A lone arginine stands among the aspartates and prolines of a loop on the target, an EthD domain-containing protein from Brachybacterium endophyticum. That loop, a second loop and the start of a helix form the site for a 68-residue minibinder. All structures and binding effects here are computed estimates, and none has been tested experimentally.

Target: MFPVSMASSVPQAWNASPRSTPWSNTCADSSAFRFRWVRRNPIRIPGAEPMYRMTILYPMPPDPIAFRHHYLEHHIPLAKKMKGLRRWRLHWLDDDPRDPSPWILVADLCTEDQDAMNRMLASPEGAAARADVATFATQPVQFLRGEEQEVDPS

Starting binder: QIDYSKLDLESMSEDELVDLIIRLRKEQERAYEEGKDYSELLADYYRVKNQLQRAKEKSEEARRSLLQ

In the binder's first helix, D15 forms a salt bridge with that arginine, target R98, while V18 and I21 rest on target P97. Further along, binder R25 meets target P64, and binder Y32 meets target I65 and H69. Y38, in the binder's connecting loop, and L42, in its second helix, lie against target D63. Binder Y46 and K56 hydrogen-bond to the target's backbone. Every replacement is made in the binder, and each mutant is compared with the current lead, initially this starting design.

## Mutant 1

What does Y38M do in the connecting loop?

Result: Predicted affinity falls. The tyrosine lies against target D63 and hydrogen-bonds to it, whereas the mutant has no reliable modeled pose. Methionine has neither ring nor hydroxyl, and either loss may matter beside a carboxylate.

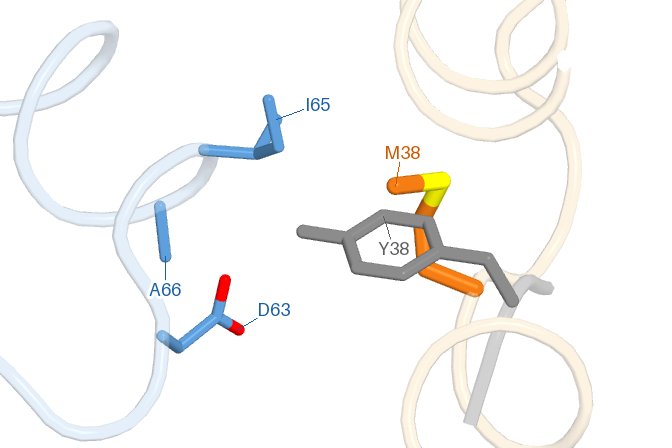
Y38M near target D63, I65 and A66, with the old side chain gray, the new one orange and target residues blue. Only one of the repeated predictions is pictured each time, with dashes for its possible hydrogen bonds; the discussion ignores those that don't recur across predictions.

## Mutant 2

How does I21M+Y38V compare?

Result: Predicted binding is reduced. Binder I21 normally covers target P97, and Y38 engages target D63, but this mutant cannot be placed with confidence. Valine also lacks a hydrogen-bond donor on its side chain, though I21M may share the blame.

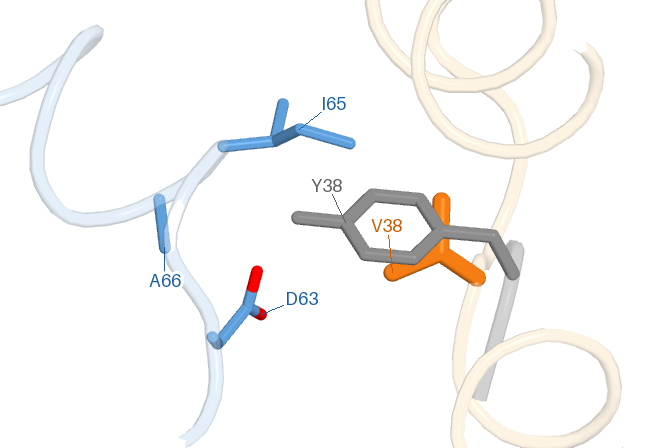
Y38V with target D63, I65 and A66.

## Mutant 3

What follows from Y45W in the second helix?

Result: Predicted affinity rises, and Y45W enters the current lead. The tyrosine only grazes target D95, and the tryptophan makes no persistent contact with the target, so the contacts leave this gain unexplained.

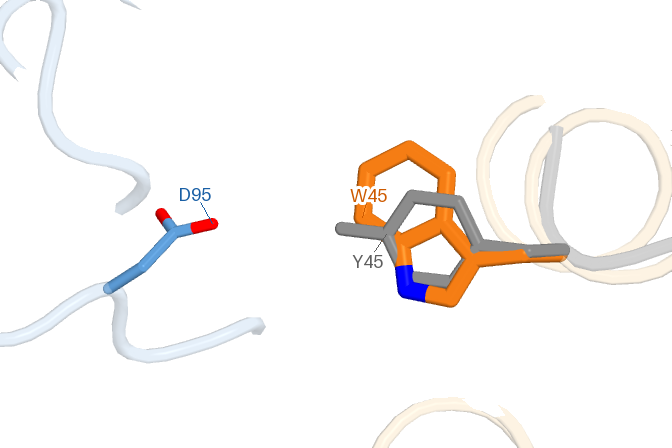
Y45W beside target D95.

## Mutant 4

What happens with I21W+R25F in the first helix?

Result: The pair is expected to reduce affinity. Binder W21 keeps target P97 and spreads onto D95. In the current lead, binder R25 touches target P64 and I65; F25 retains only I65, while binder W45 picks up P64. The rings may crowd the interface, but this mutant cannot separate their effects.

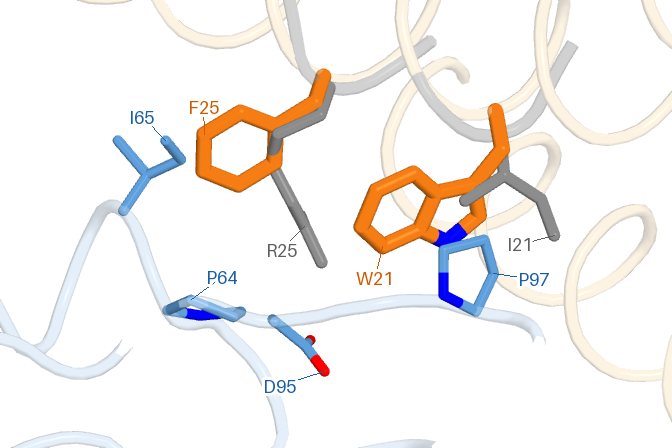
R25F and I21W with target P64, I65, D95 and P97.

## Mutant 5

How does V18P+R25K+E29V+Y46I fare?

Result: Predicted affinity falls. Binder P18 still meets target P97 and R98, and V29, like the glutamate before it, meets target I65. Binder K25 leaves target P64 and I65 for a salt bridge with D95, and W45 reaches P64. Binder I46 loses the tyrosine's hydrogen bond to the backbone of target P62, and binder D19 replaces D15 as the partner of target R98. Proline may strain the helix, but no single cause is isolated.

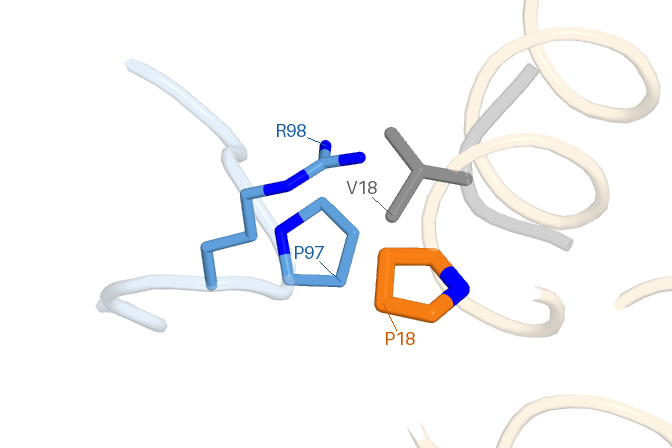
V18P against target P97 and R98.

## Mutant 6

What is the effect of I22F+E29D?

Result: Predicted affinity falls sharply. In the current lead, binder I22 rests on target P97 and E29 on target I65; the mutant yields no trustworthy pose. The ring may fit poorly, or aspartate, shorter and less suited to helices than glutamate, may be at fault.

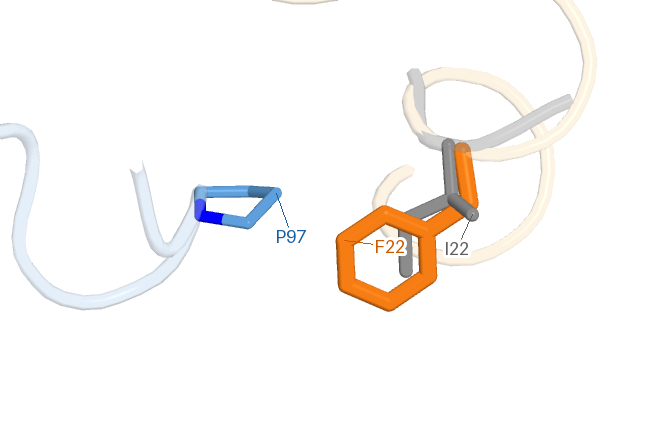
I22F near target P97, with the mutant overlaid on the earlier design's pose.

## Mutant 7

What does Q28V do in the first helix?

Result: Predicted binding is reduced. Valine touches target I65 as glutamine does, but binder R25 loses target P64 and binder E29 loses I65. New contacts, binder W45 with target P64 and binder Y46 with the backbone of target P61, do not compensate. A short, branched side chain may change how the helix sits.

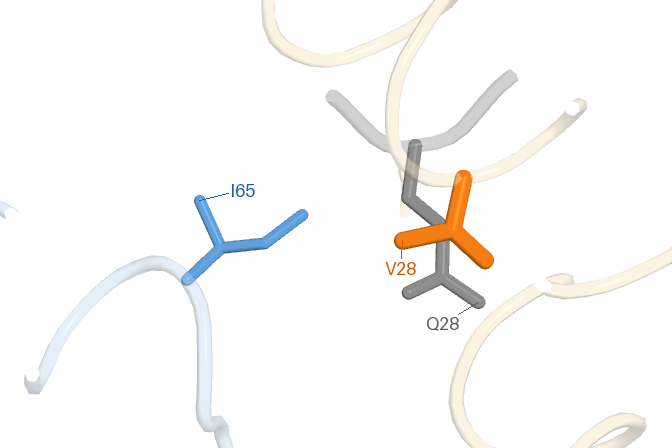
Q28V next to target I65.

## Mutant 8

What comes of the charge reversal R25E?

Result: Predicted binding is essentially unchanged. The arginine's packing against target P64 and I65 disappears, and the glutamate lies near the like charge of target D95. Binder W45 gains P64, perhaps offsetting this. Positive charge at position 25 appears dispensable.

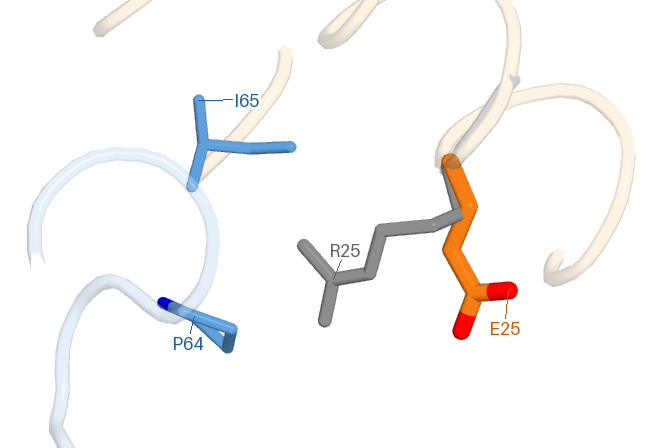
R25E with target P64 and I65.

## Mutant 9

And what of R25F alone?

Result: This replacement is expected to enhance affinity, and it joins Y45W in the current lead. Binder F25 keeps both target P64 and I65, and W45 also settles on P64. An uncharged ring plausibly suits these nonpolar side chains better than arginine does. Mutant 4 differs only by I21W, which implicates that tryptophan in its predicted loss.

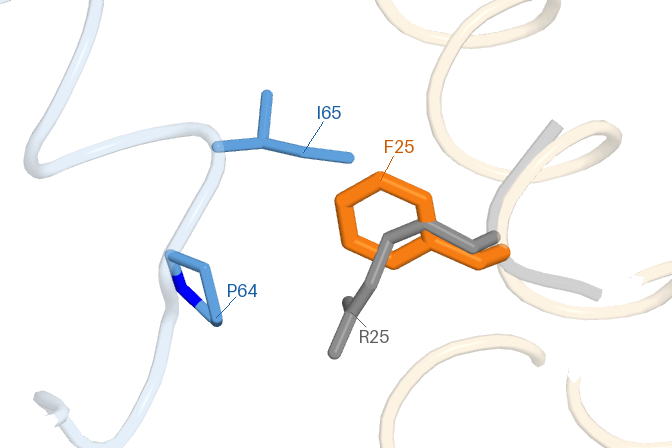
R25F with target P64 and I65.

## Mutant 10

How does the binder respond to V18W+L42W?

Result: Predicted binding is greatly reduced. Binder V18 normally lies on target P97 and R98, and L42 on target D63. With tryptophan at both positions, the modeled placement becomes uncertain. One or both may be too bulky.

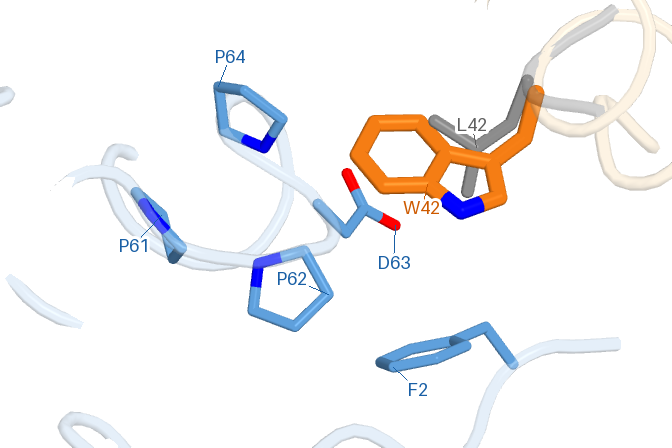
L42W, overlaid on the earlier design's pose, with target F2, P61, P62, D63 and P64.

## Mutant 11

Where does F25D+E29I+Y38K+S39R take the design?

Result: Predicted affinity drops steeply. The current lead sets F25 on target P64 and I65, E29 on I65, and Y38 on D63 and I65, while its S39 brushes target M1. No dependable pose emerges for the mutant. Removing both rings around I65 is a plausible cause, although the replacements cannot be judged individually.

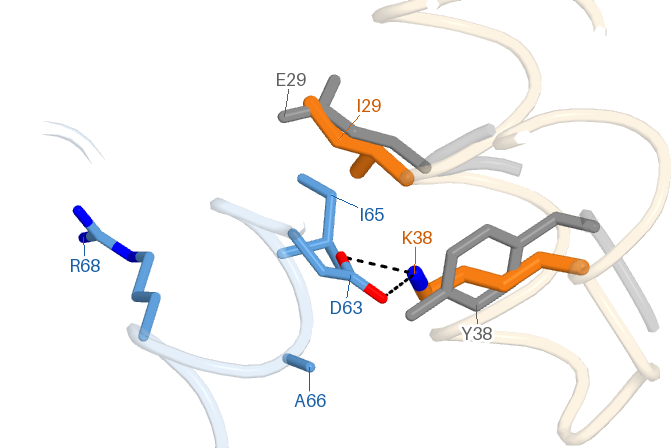
Y38K and E29I with target D63, I65, A66 and R68.

## Mutant 12

What does I22Y do in the first helix?

Result: Predicted affinity holds about level, and the current lead stays. Binder I22 by now only skims target P97, whereas tyrosine packs against it. Aromatic rings often pair well with proline, but the extra contact brings no clear benefit here.

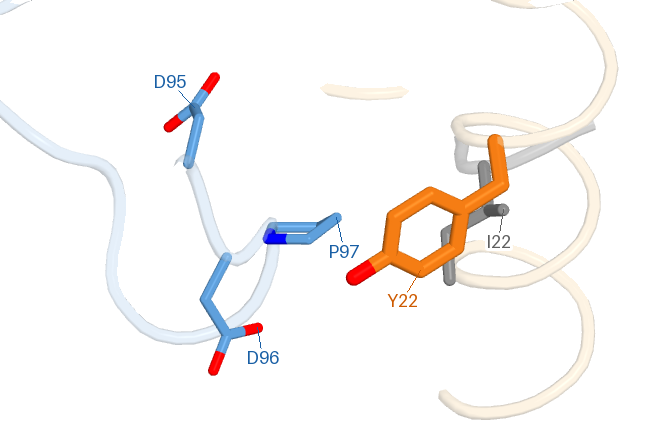
I22Y beside target D95, D96 and P97.

## Mutant 13

What about I22Y+Q28M?

Result: Predicted binding is improved, and both replacements enter the current lead. Binder Y22 again covers target P97, and M28 takes over the glutamine's contact with target I65. Since I22Y alone is neutral, the gain points to Q28M, at least alongside Y22. Methionine is nonpolar like valine but long and flexible like glutamine, which may let it fit I65 better than either.

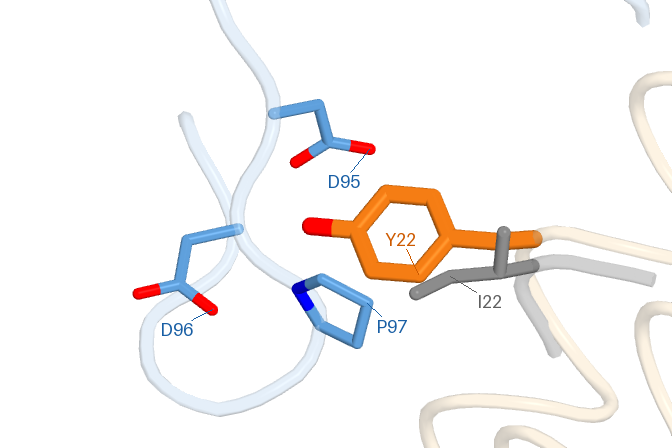
I22Y with target D95, D96 and P97.

## Mutant 14

What happens with Y46N in the second helix?

Result: Predicted binding stays much the same. The tyrosine lies on target P62 and hydrogen-bonds to its backbone, while asparagine hardly reaches it. These contacts seem to contribute little, and the current lead keeps Y46.

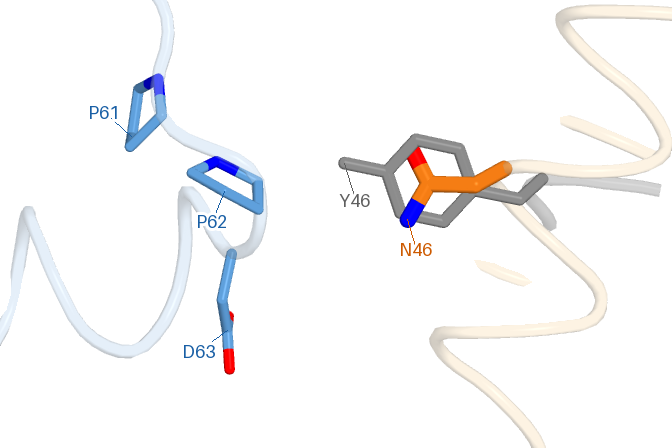
Y46N near target P61, P62 and D63.

## Mutant 15

How does E27D fare in the first helix?

Result: No appreciable change in affinity is predicted, and the replacement is not kept. Neither acid makes a lasting contact with the target, which probably explains the tolerance.

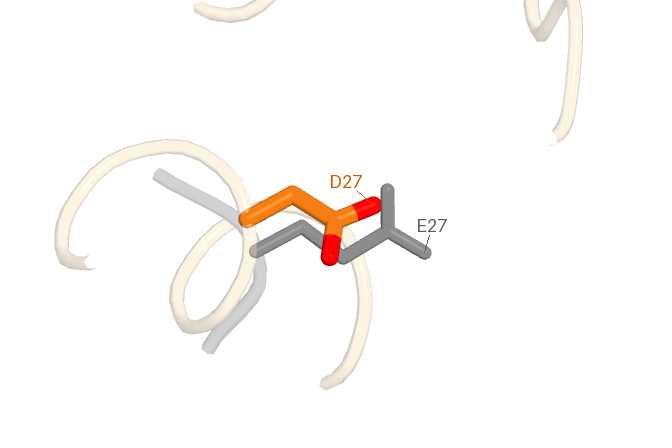
E27D, with no target residue close enough to be drawn.

## Mutant 16

What follows from E14K+D15A+E29I+Y38E?

Result: The combination is expected to reduce affinity severely. In the current lead, E14 and D15 both form salt bridges with target R98, E29 touches target I65, and Y38 engages target D63 and I65. The mutant has no credible pose. It removes those acidic partners of R98 and puts a negative charge where Y38 meets D63; either could be costly.

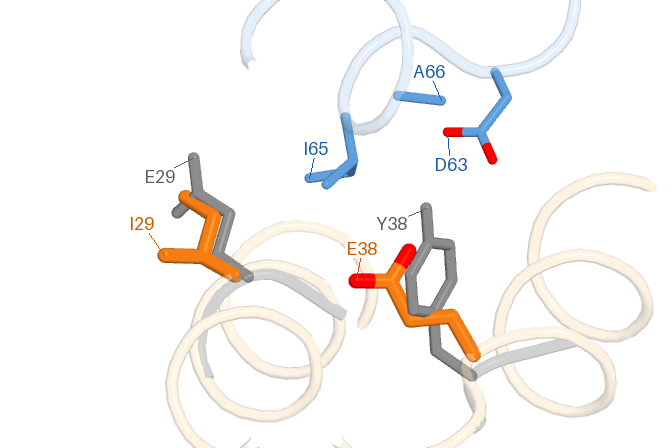
Y38E and E29I, overlaid on the earlier design's pose, with target D63, I65 and A66.

## Mutant 17

What does Y46N+L52N do in the second helix?

Result: Predicted binding is about unchanged, so the current lead stands. This time binder N46 preserves the hydrogen bond to the backbone of target P62, though not the ring's packing. Binder N52 exchanges leucine's packing on target P97 for a hydrogen bond to its backbone. Amides suit exposed backbone carbonyls, and the trade appears even.

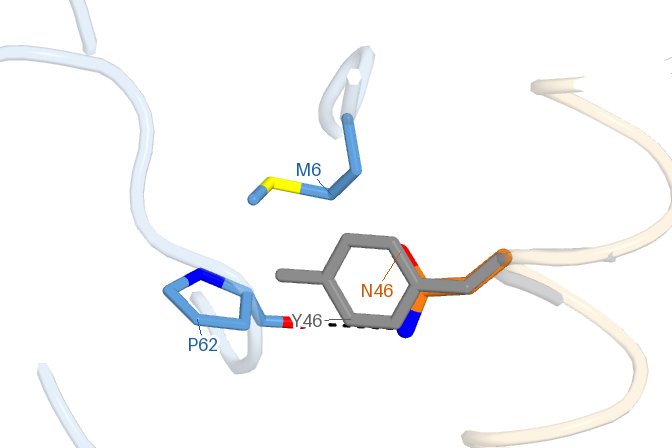
Y46N with target M6 and P62, the old binder overlaid on the new pose.

## Mutant 18

How does L24I+Y32A+L42N+Y46N compare?

Result: Predicted affinity rises, and this mutant becomes the current lead. Binder position 24 has no stable target contact before or after. Binder A32 gives up target H69 and scarcely reaches I65, which binder E29 also leaves. Binder N42 stays against target D63, N46 hydrogen-bonds to the backbone of target P62, and K49 gains a salt bridge with target D95. The new bridge, or a polar neighbor for D63, may help, but no single replacement can take the credit.

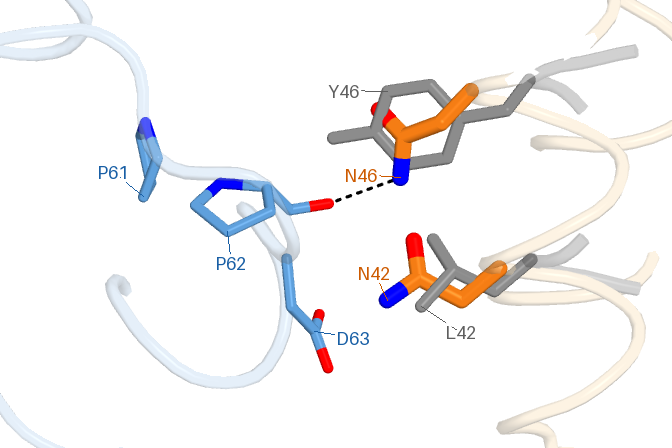
Y46N and L42N with target P61, P62 and D63.

## What the target asks of a binder

Mutant 18 is the best design overall, with a confidently modeled interface and far better predicted binding than the start. It carries I22Y+L24I+R25F+Q28M+Y32A+L42N+Y45W+Y46N.

Final binder: QIDYSKLDLESMSEDELVDLIYRIFKEMERAAEEGKDYSELNADWNRVKNQLQRAKEKSEEARRSLLQ

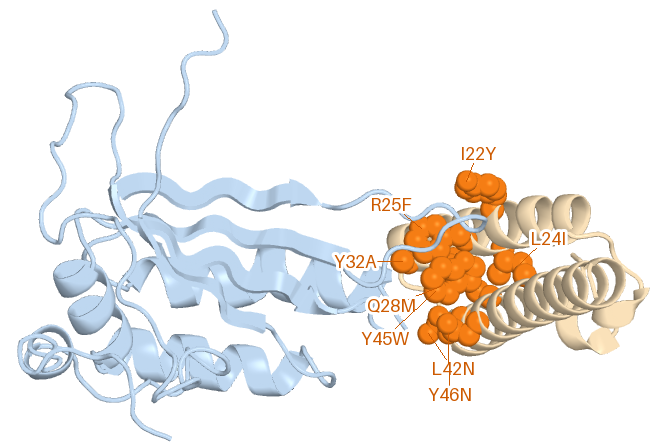
The whole final complex, with the target pale blue, the binder pale orange and side chains that differ from the start as orange spheres.

The predictions favor nonpolar cover for target P64 and I65: phenylalanine at binder position 25, methionine at 28 and tryptophan at 45. They also favor tyrosine at 38, which hydrogen-bonds to target D63 and packs on I65. Every mutant that replaces it loses a reliable pose, although only Y38M tests this alone.

Along the other target loop, the favored design lays V18, I21, Y22 and L52 on P97, pairs D15 with target R98 and K49 with target D95, and offers K56 to the backbone of R98. Asparagine serves at binder positions 42 and 46, and the rings at 32 and 46 appear expendable.

The predictions argue against tryptophan at binder position 21 and valine at 28. On weaker evidence, drawn from combined replacements, they also discourage tryptophan at 18 or 42, proline at 18, replacing E29, and removing the acids that face target R98.